Target, small ribosomal subunit protein bS6 from Candidatus Coatesbacteria: MRDYETTVVLSPELEADRLEAKLDGLRQLFGEGVEIKDQGVQKLAYPINHHTQARYLMVFHKNEPERIADIEAKLRLDESVIRFLTCRGE

Starting binder, a nanobody (VHH): DVQLVESGGGLVQPGGSLRLSCAASESISSFYLMAWYRQGPGEQRELVAVISLRGRTEYADSVKGRFTISRDNAKNMVYLLMSNLRPEDTAVYYCNRGFFEPWGQGTQVTVSS

Predicted starting complex, target first:
């Protein structure tokens, strides 16, 4: 088990109930004890997939290193996830 | 509005070192991700290094082992220590909140003999 910090950049167009469902899905994906800090919709530094704004999530989680590839593969398939970046080093 | 001001760039010979600084006008403790990007002549801006709020880092393969990002949340500073510099490291370097605004004006690094 190691501590990780994953930035998740979400589509700005999720309505409140769909956003809560998305957050619940992310909690299940990252696992027990995950902490998600929702920083709200903010302006992107550069356009990504034609978006100029996105929802900024910071995800604090504990996982086995072997699970990170699977987590990221599932994030990559999620249409509402524009970008993600996992910080693993110290 | 938050302002980010980069400094520490200059002319350096191959194999040399530089330390870039990024001063923020507000507390960076609420900016979970901080990053350095660079843009070489005629190139797109590229991510060089990132550091999370709790100090976890990631680097572009081209700089791994040569560059070290750090942050001092108490002083609202982000640093990039660059070692063993090469001509291809020549670029304008920008600090940033990862994927989100703002950009500063950048600081020029020129590696030339």
């Amino acid at each position: 088990m190691r501590d990780y910090e994953t930035t998740v950049v979400l589509s700005p167009e999720l309505e409140a109930d769909r956003l809560e469902a998305k957050l619940d899905g992310l909690r299940q994906l990252f696992g027990e004890g995950v902490e998600i800090k929702d920083q709200g919709v903010q302006k992107l530094a550069y356009p990504i997939n034609h978006h100029t704004q996105a929802r900024y999530l910071m995800v604090f989680h504990k996982n086995e290193p072997e699970r990170i590839a699977d987590i990221e593969a599932k994030l990559r398939l999620d249409e509402s996830v524009i970008r993600f970046l996992t910080c693993r080093g110290e | 509005d938050v302002q980010l001001v980069e400094s520490g760039g200059g002319l350096v010979q191959p194999g040399g070192s530089l330390r870039l600084s990024c001063a923020a006008s507000e507390s960076i403790s609420s900016f979970y991700l901080m990053a350095w990007y660079r843009q070489g002549p005629g190139e797109q801006r590229e991510l060089v290094a990132v550091i999370s709020l709790r100090g976890r880092t990631e680097y572009a393969d081209s700089v791994k082992g040569r560059f070290t990002i750090s942050r001092d949340n108490a002083k609202n500073m982000v640093y990039l220590l660059m070692s063993n510099l090469r001509p291809e490291d020549t670029a304008v370097y920008y600090c940033n909140r990862g994927f989100f605004e703002p950009w500063g004006q950048g600081t020029q690094v020129t590696v030339s003999s």

The site spans the target's β-strands and an adjoining loop. Its hydrophobic residues include Val9, Tyr56 and Leu85, with the acidic Asp3, Glu5 and Glu35 to one side. The nanobody's CDR1 lies across the strands, CDR2 faces the acidic patch, and CDR3 forms backbone hydrogen bonds with target Lys43 and Ala45. Both chains are numbered sequentially, without an antibody numbering scheme.

All structures and effects on binding described here are computed, not measured. Each trial makes swaps in the nanobody and is compared with the baseline, the best design so far.

Trial 1 changes Phe31 to Asp and Leu33 to Phe in CDR1, and Phe100 to Leu in CDR3. The variant is predicted to bind far worse, and no reliable complex emerges. In the baseline, Phe31 has no stable contact, Leu33 rests on target Thr7, and Phe100 fits among target Val9, Gln42, Leu44, Ala54 and Tyr56. A smaller residue may underfill that pocket here, but the swaps cannot be separated.

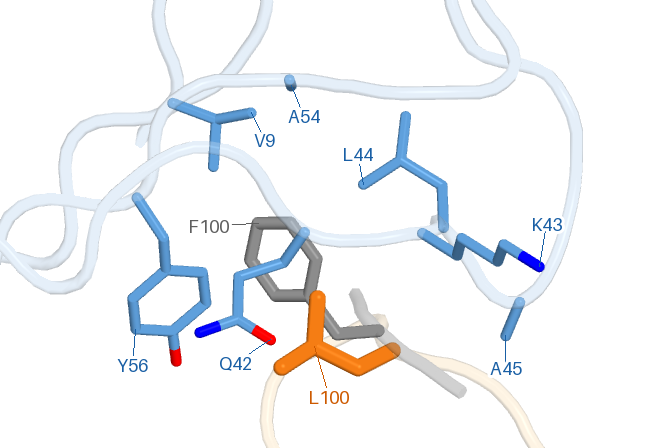
Phe100 to Leu near target Val9, Leu44 and Tyr56, with the old side chain gray, the new one orange and target residues blue. These views use one predicted model apiece and draw its polar contacts as dashes; the text counts only contacts that most of the models share.

Trial 2 swaps Val50 to Ile and Arg56 to Thr in CDR2, and Phe99 to Leu and Phe100 to Tyr in CDR3. By the model, it is much less likely to bind. Its placement is uncertain, so only the old contacts can be read: Val50 on target Leu85, Arg56 in a salt bridge with target Asp3, and both CDR3 rings against target Val9. Any of these could be disturbed.

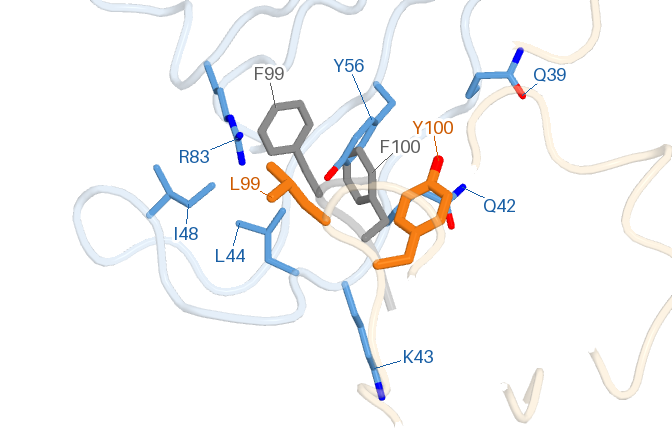
Phe99 to Leu and Phe100 to Tyr, with target Gln42, Leu44, Tyr56 and Arg83.

Trial 3 combines Tyr32 to His, Asn96 to Glu and Phe99 to Tyr, and is predicted to bind much worse. Tyr32 normally covers target Lys37, Gln39, Met58 and Phe60, while Phe99 lies on target Thr7, Val9, Arg83 and Leu85. Asn96 only grazes the target. More polar rings may suit these surfaces poorly, though no trustworthy pose is available to check.

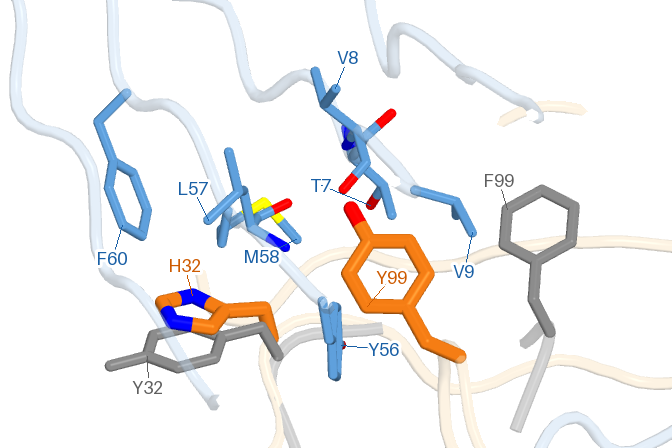
Phe99 to Tyr and Tyr32 to His, laid onto the earlier design's pose, near target Thr7, Val9, Met58 and Phe60.

Trial 4 makes one swap, Phe100 to Met. The variant is far less likely to bind, by the model, and has no dependable docked position. Methionine is hydrophobic but slimmer and more flexible than phenylalanine. This baseline therefore appears to rely on the ring's fit between target Val9, Leu44 and Tyr56.

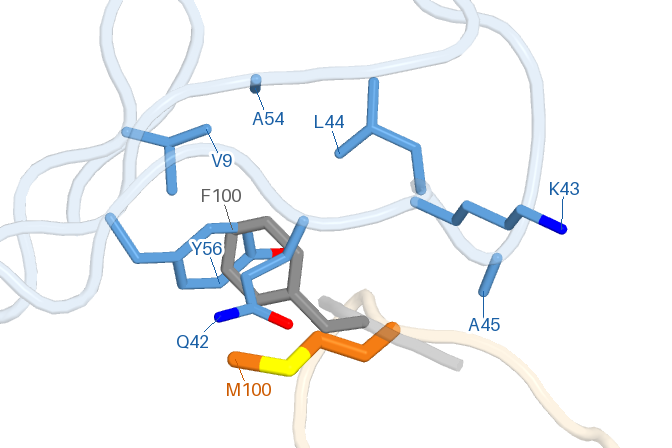
Phe100 to Met, with target Val9, Gln42, Leu44 and Tyr56.

In trial 5, Arg56 to Asn leaves predicted binding about the same. The salt bridge to target Asp3 disappears, as does the backbone hydrogen bond from neighboring Thr57 to target Gly89. Asn56 instead hydrogen-bonds to target Glu5 and lies against Cys87 and Arg88. The exchange seems even, suggesting that a positive charge is dispensable here.

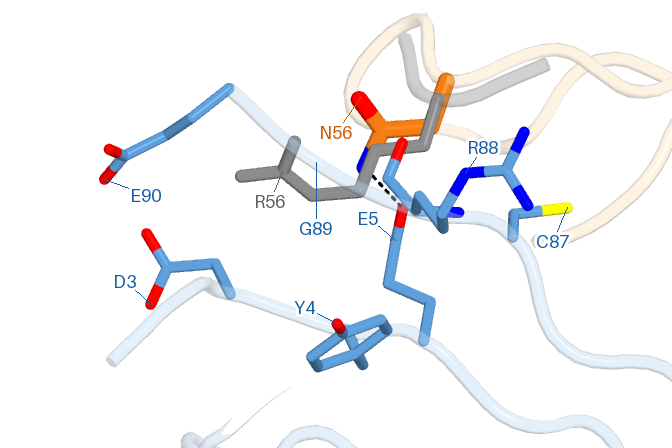
Arg56 to Asn, with target Asp3, Glu5, Cys87 and Arg88.

Trial 6 changes Tyr32 to Arg, Glu58 to Leu and Phe100 to Met. Predicted binding is far worse, with no convincing complex. Arg32 would bring a positive charge near target Lys37, and Leu58 lacks the carboxylate of a residue that hydrogen-bonds to the backbone of target Arg88. However, Met100 alone suffices for such a drop, so little is learned about the other swaps.

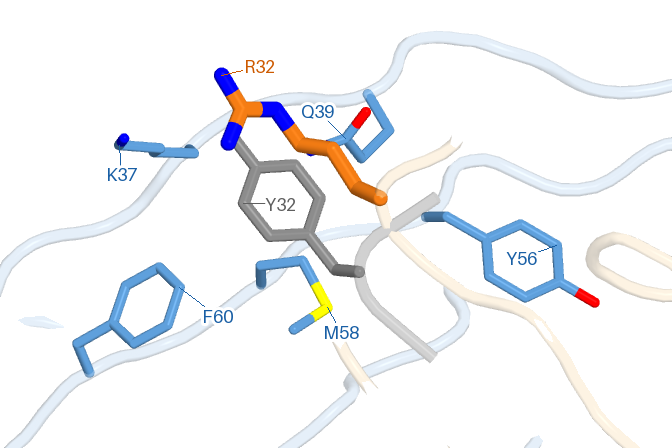
Tyr32 to Arg, with target Lys37, Gln39, Met58 and Phe60.

Trial 7, with Arg56 to Gln, Arg97 to Tyr and Glu101 to Val, is much less likely to bind, by the model. The original residues engage target Asp3, Gln42 and Lys43, respectively, and the variant cannot be placed reliably. Since position 56 accepts the similar Asn, the CDR3 swaps are the likelier cause.

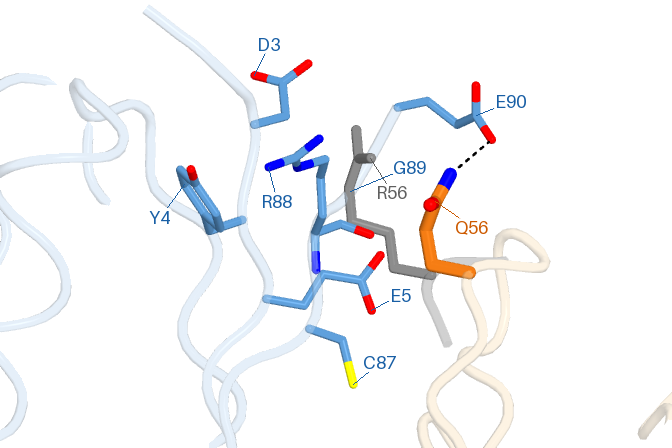
Arg56 to Gln, with target Asp3, Glu5 and Cys87.

Trial 8 swaps Ser30 to Asp in CDR1 and is about as likely to bind as the baseline, by the model. Ser30 only brushes target Gln39, and Asp30 has no lasting contact. The added charge probably faces solvent.

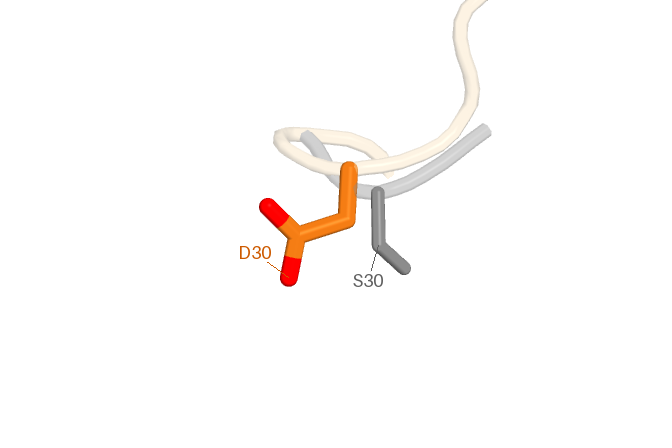
Ser30 to Asp, with no target residue close enough to be drawn.

Trial 9 changes Leu33 to Arg, Gly55 to Thr and Glu58 to Asp. The variant is predicted to bind far worse and finds no clear pose. Arg33 puts a charge where leucine meets target Thr7, Thr55 may restrict the CDR2 turn, and the shorter Asp58 may not reach target Arg88. All three explanations remain tentative.

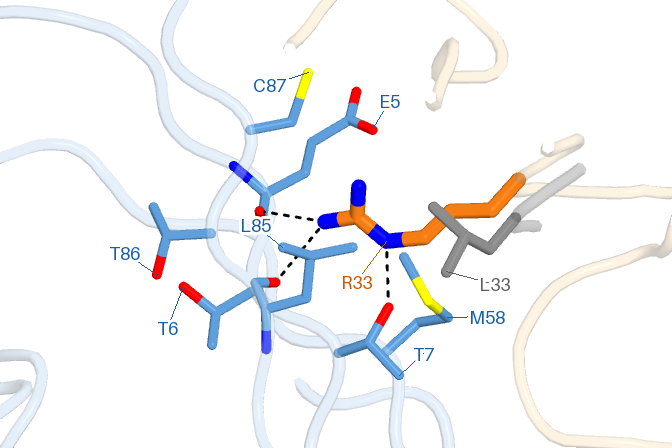
Leu33 to Arg, with target Glu5, Thr7, Met58 and Leu85.

Trial 10 tests Arg97 to Tyr alone, which is predicted to bind worse. Arg97 hydrogen-bonds to target Gln42, whereas Tyr97 makes no persistent contact. The ring apparently offers nothing in return for the long polar side chain. The loss is milder than in trial 7, so this swap probably explains only part of that result.

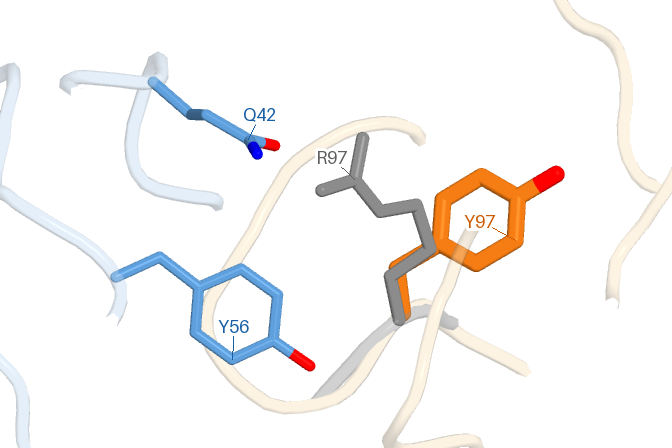
Arg97 to Tyr, with target Gln42 and Tyr56.

Trial 11 combines Phe31 to Asp, Leu33 to Phe, Leu53 to Ala and Arg56 to Phe. It is predicted to bind better and becomes the baseline. Phe56 gives up the salt bridge but spreads over target Asp3 to Glu5 and Cys87 to Gly89. Phe33 keeps its contact with target Thr7 and adds Leu85. New backbone hydrogen bonds link Asp31 to target Gln39, and Ala53 and Arg54 to target Glu5. Tyr32 shifts toward target Gln42 and Tyr56.

Broader packing and a closer CDR2 backbone plausibly contribute, though no swap can be credited alone. Both CDR1 swaps also appear in trial 1, which points to Leu100 as the difficulty in that setting.

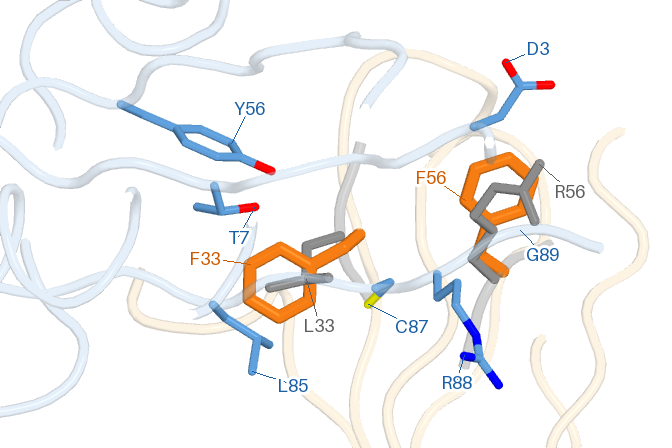
Arg56 to Phe and Leu33 to Phe, with target Asp3, Thr7, Leu85 and Cys87.

Trial 12 swaps Tyr32 to His, Val50 to Trp, Arg54 to Asn and Phe56 to Glu. By the model, binding becomes far less likely, and no credible pose remains. Asn54 cannot keep the salt bridge with target Glu35, and Glu56 brings a negative charge toward target Asp3 and Glu5. Trp50 may also crowd target Leu85, while His32 may not reach target Gln42.

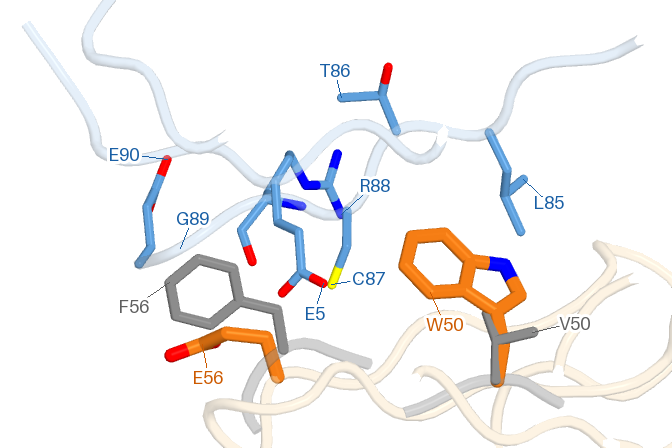
Phe56 to Glu and Val50 to Trp, with target Glu5, Leu85 and Cys87.

Trial 13 changes Phe33 to Arg, Phe99 to Asp and Glu101 to Ala, and is predicted to bind much worse. Arg33 retains the contacts of Phe33. Asp99 gains a salt bridge to target Arg83 and a hydrogen bond to Tyr46, but leaves Thr7 and Val9. Phe100 also loses target Val9, and Ala101 drops a salt bridge with target Lys43. The new polar contacts seem unable to repay lost hydrophobic packing and the likely cost of burying charges.

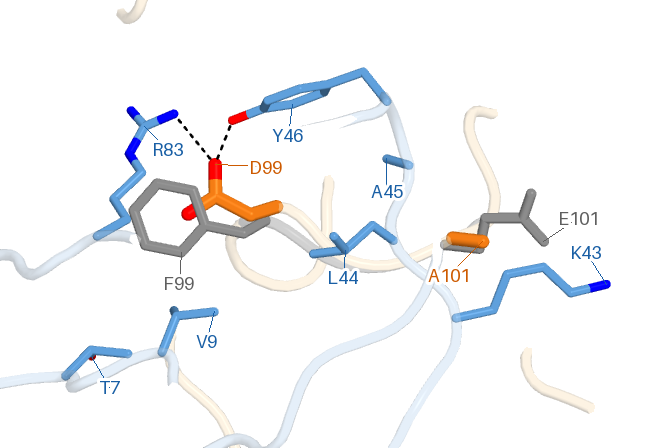
Phe99 to Asp and Glu101 to Ala, with target Val9, Lys43, Tyr46 and Arg83.

Trial 14 swaps Gly98 to Leu in CDR3. The variant is more likely to bind, by the model, and is carried forward. Gly98 has no regular contact, whereas Leu98 rests on target Leu85. Phe33 moves off that residue onto target Glu5, Thr6 and Cys87, and Phe99 leaves target Thr7. Leucine probably fills a hydrophobic gap and may also stiffen the loop.

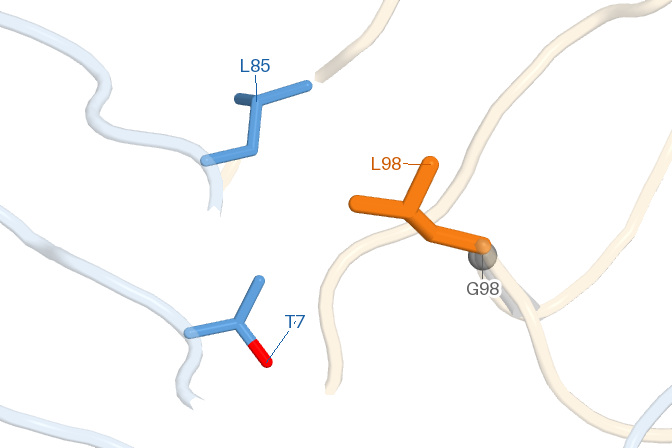
Gly98 to Leu, with target Thr7 and Leu85.

Trial 15 introduces Glu58 to Gln, Leu98 to Tyr, Phe99 to Met and Phe100 to Trp. Predicted binding is essentially unchanged, so the baseline stays. The CDR3 residues keep their partners, with Tyr98 adding target Thr7, Met99 adding target Tyr46 and Trp100 adding target Lys43. Gln58 hydrogen-bonds to the backbone of target Thr86. This surface seems to accept several large, mainly hydrophobic side chains without rewarding extra contact.

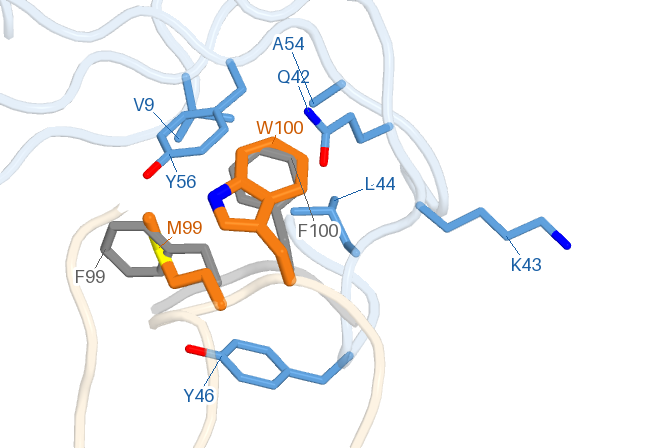
Phe100 to Trp and Phe99 to Met, with target Val9, Lys43, Tyr46 and Tyr56.

Trial 16, with Arg54 to Leu, Gly55 to His, Leu98 to Trp and Phe99 to Gly, is predicted to bind worse. Trp98 spreads across target Thr7, Val9 and Arg83 to Leu85, covering ground that Gly99 vacates. Leu54 stays on target Glu5 and Phe60 but loses the salt bridge to Glu35, and His55 remains peripheral. The missing charge pair or the missing ring at 99 could outweigh what tryptophan adds.

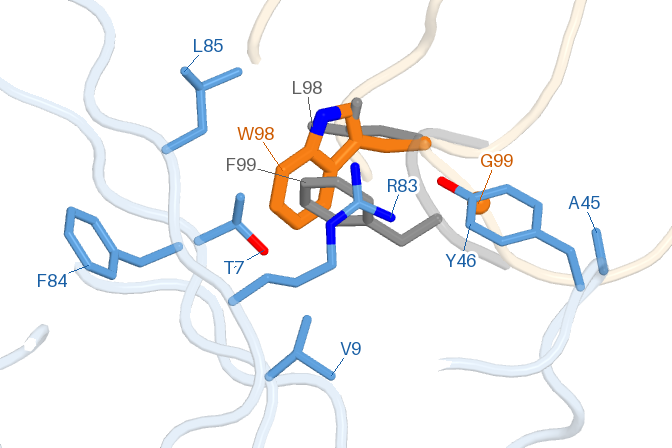
Phe99 to Gly and Leu98 to Trp, with target Thr7, Val9, Arg83 and Leu85.

Trial 17 swaps Ser29 to Ile, Glu58 to Lys and Phe100 to Leu. It is predicted to bind better and replaces the baseline. Ile29 stays clear of the target, and Lys58 moves from target Cys87 to Leu85. Leu100 keeps only target Gln42 and Tyr56. Phe33 regains target Leu85 and Phe99 regains target Thr7, but hydrogen bonds from Phe33 to target Tyr56 and from Arg97 to target Gln42 are lost.

These contacts do not clearly explain the gain. The contrast with trial 1 suggests that position 100 depends on its surroundings, perhaps because Leu98 and Phe56 now share the load.

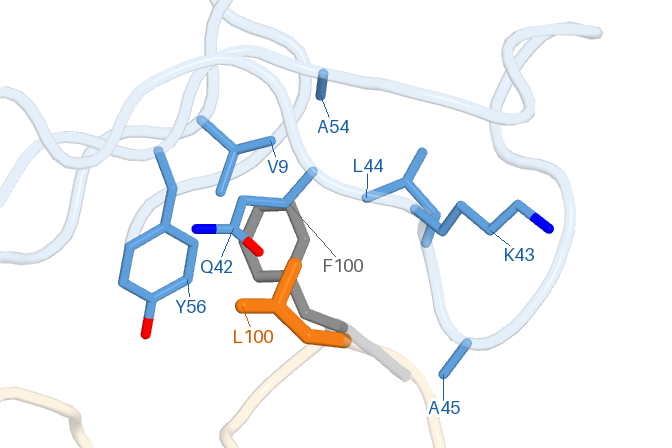
Phe100 to Leu, with target Val9, Gln42, Leu44 and Tyr56.

The best design is that of trial 17, which also carries the swaps of trials 11 and 14. It is predicted to bind far better than the starting nanobody, with a confidently modelled interface.

Final sequence: DVQLVESGGGLVQPGGSLRLSCAASESIISDYFMAWYRQGPGEQRELVAVISARGFTKYADSVKGRFTISRDNAKNMVYLLMSNLRPEDTAVYYCNRLFLEPWGQGTQVTVSS

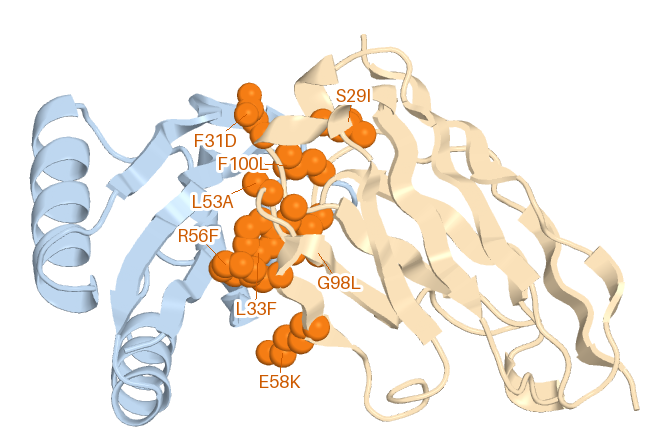
The final complex, with the target pale blue, the binder pale orange and side chains that differ from the start as orange spheres.

For this target, the predictions favor hydrophobic cover over Thr7, Val9 and Leu85, supplied by binder Phe33, Val50, Leu98 and Phe99. Of these, only Leu98 is shown to help on its own. Binder position 100 suits a sizeable hydrophobic residue against target Tyr56, with Phe preferred to Met in the starting design and Leu accepted in the remodelled one.

Around this core, the favored design has an aromatic ring at binder position 56 over target Cys87 to Gly89, Ser52 and the CDR2 backbone bonded to target Glu5, and Arg54 paired with target Glu35. Binder Tyr32 hydrogen-bonds to target Gln42, and the backbones of binder residues 99 and 101 pair with target Ala45 and Lys43.

The predictions disfavor Tyr at binder position 97. With less certainty, because these swaps come only in groups, they also argue against Arg at 33, His or Arg at 32, Asp or Gly at 99, removing the charge at 54, and an acidic residue at 56 beside the target's acidic patch.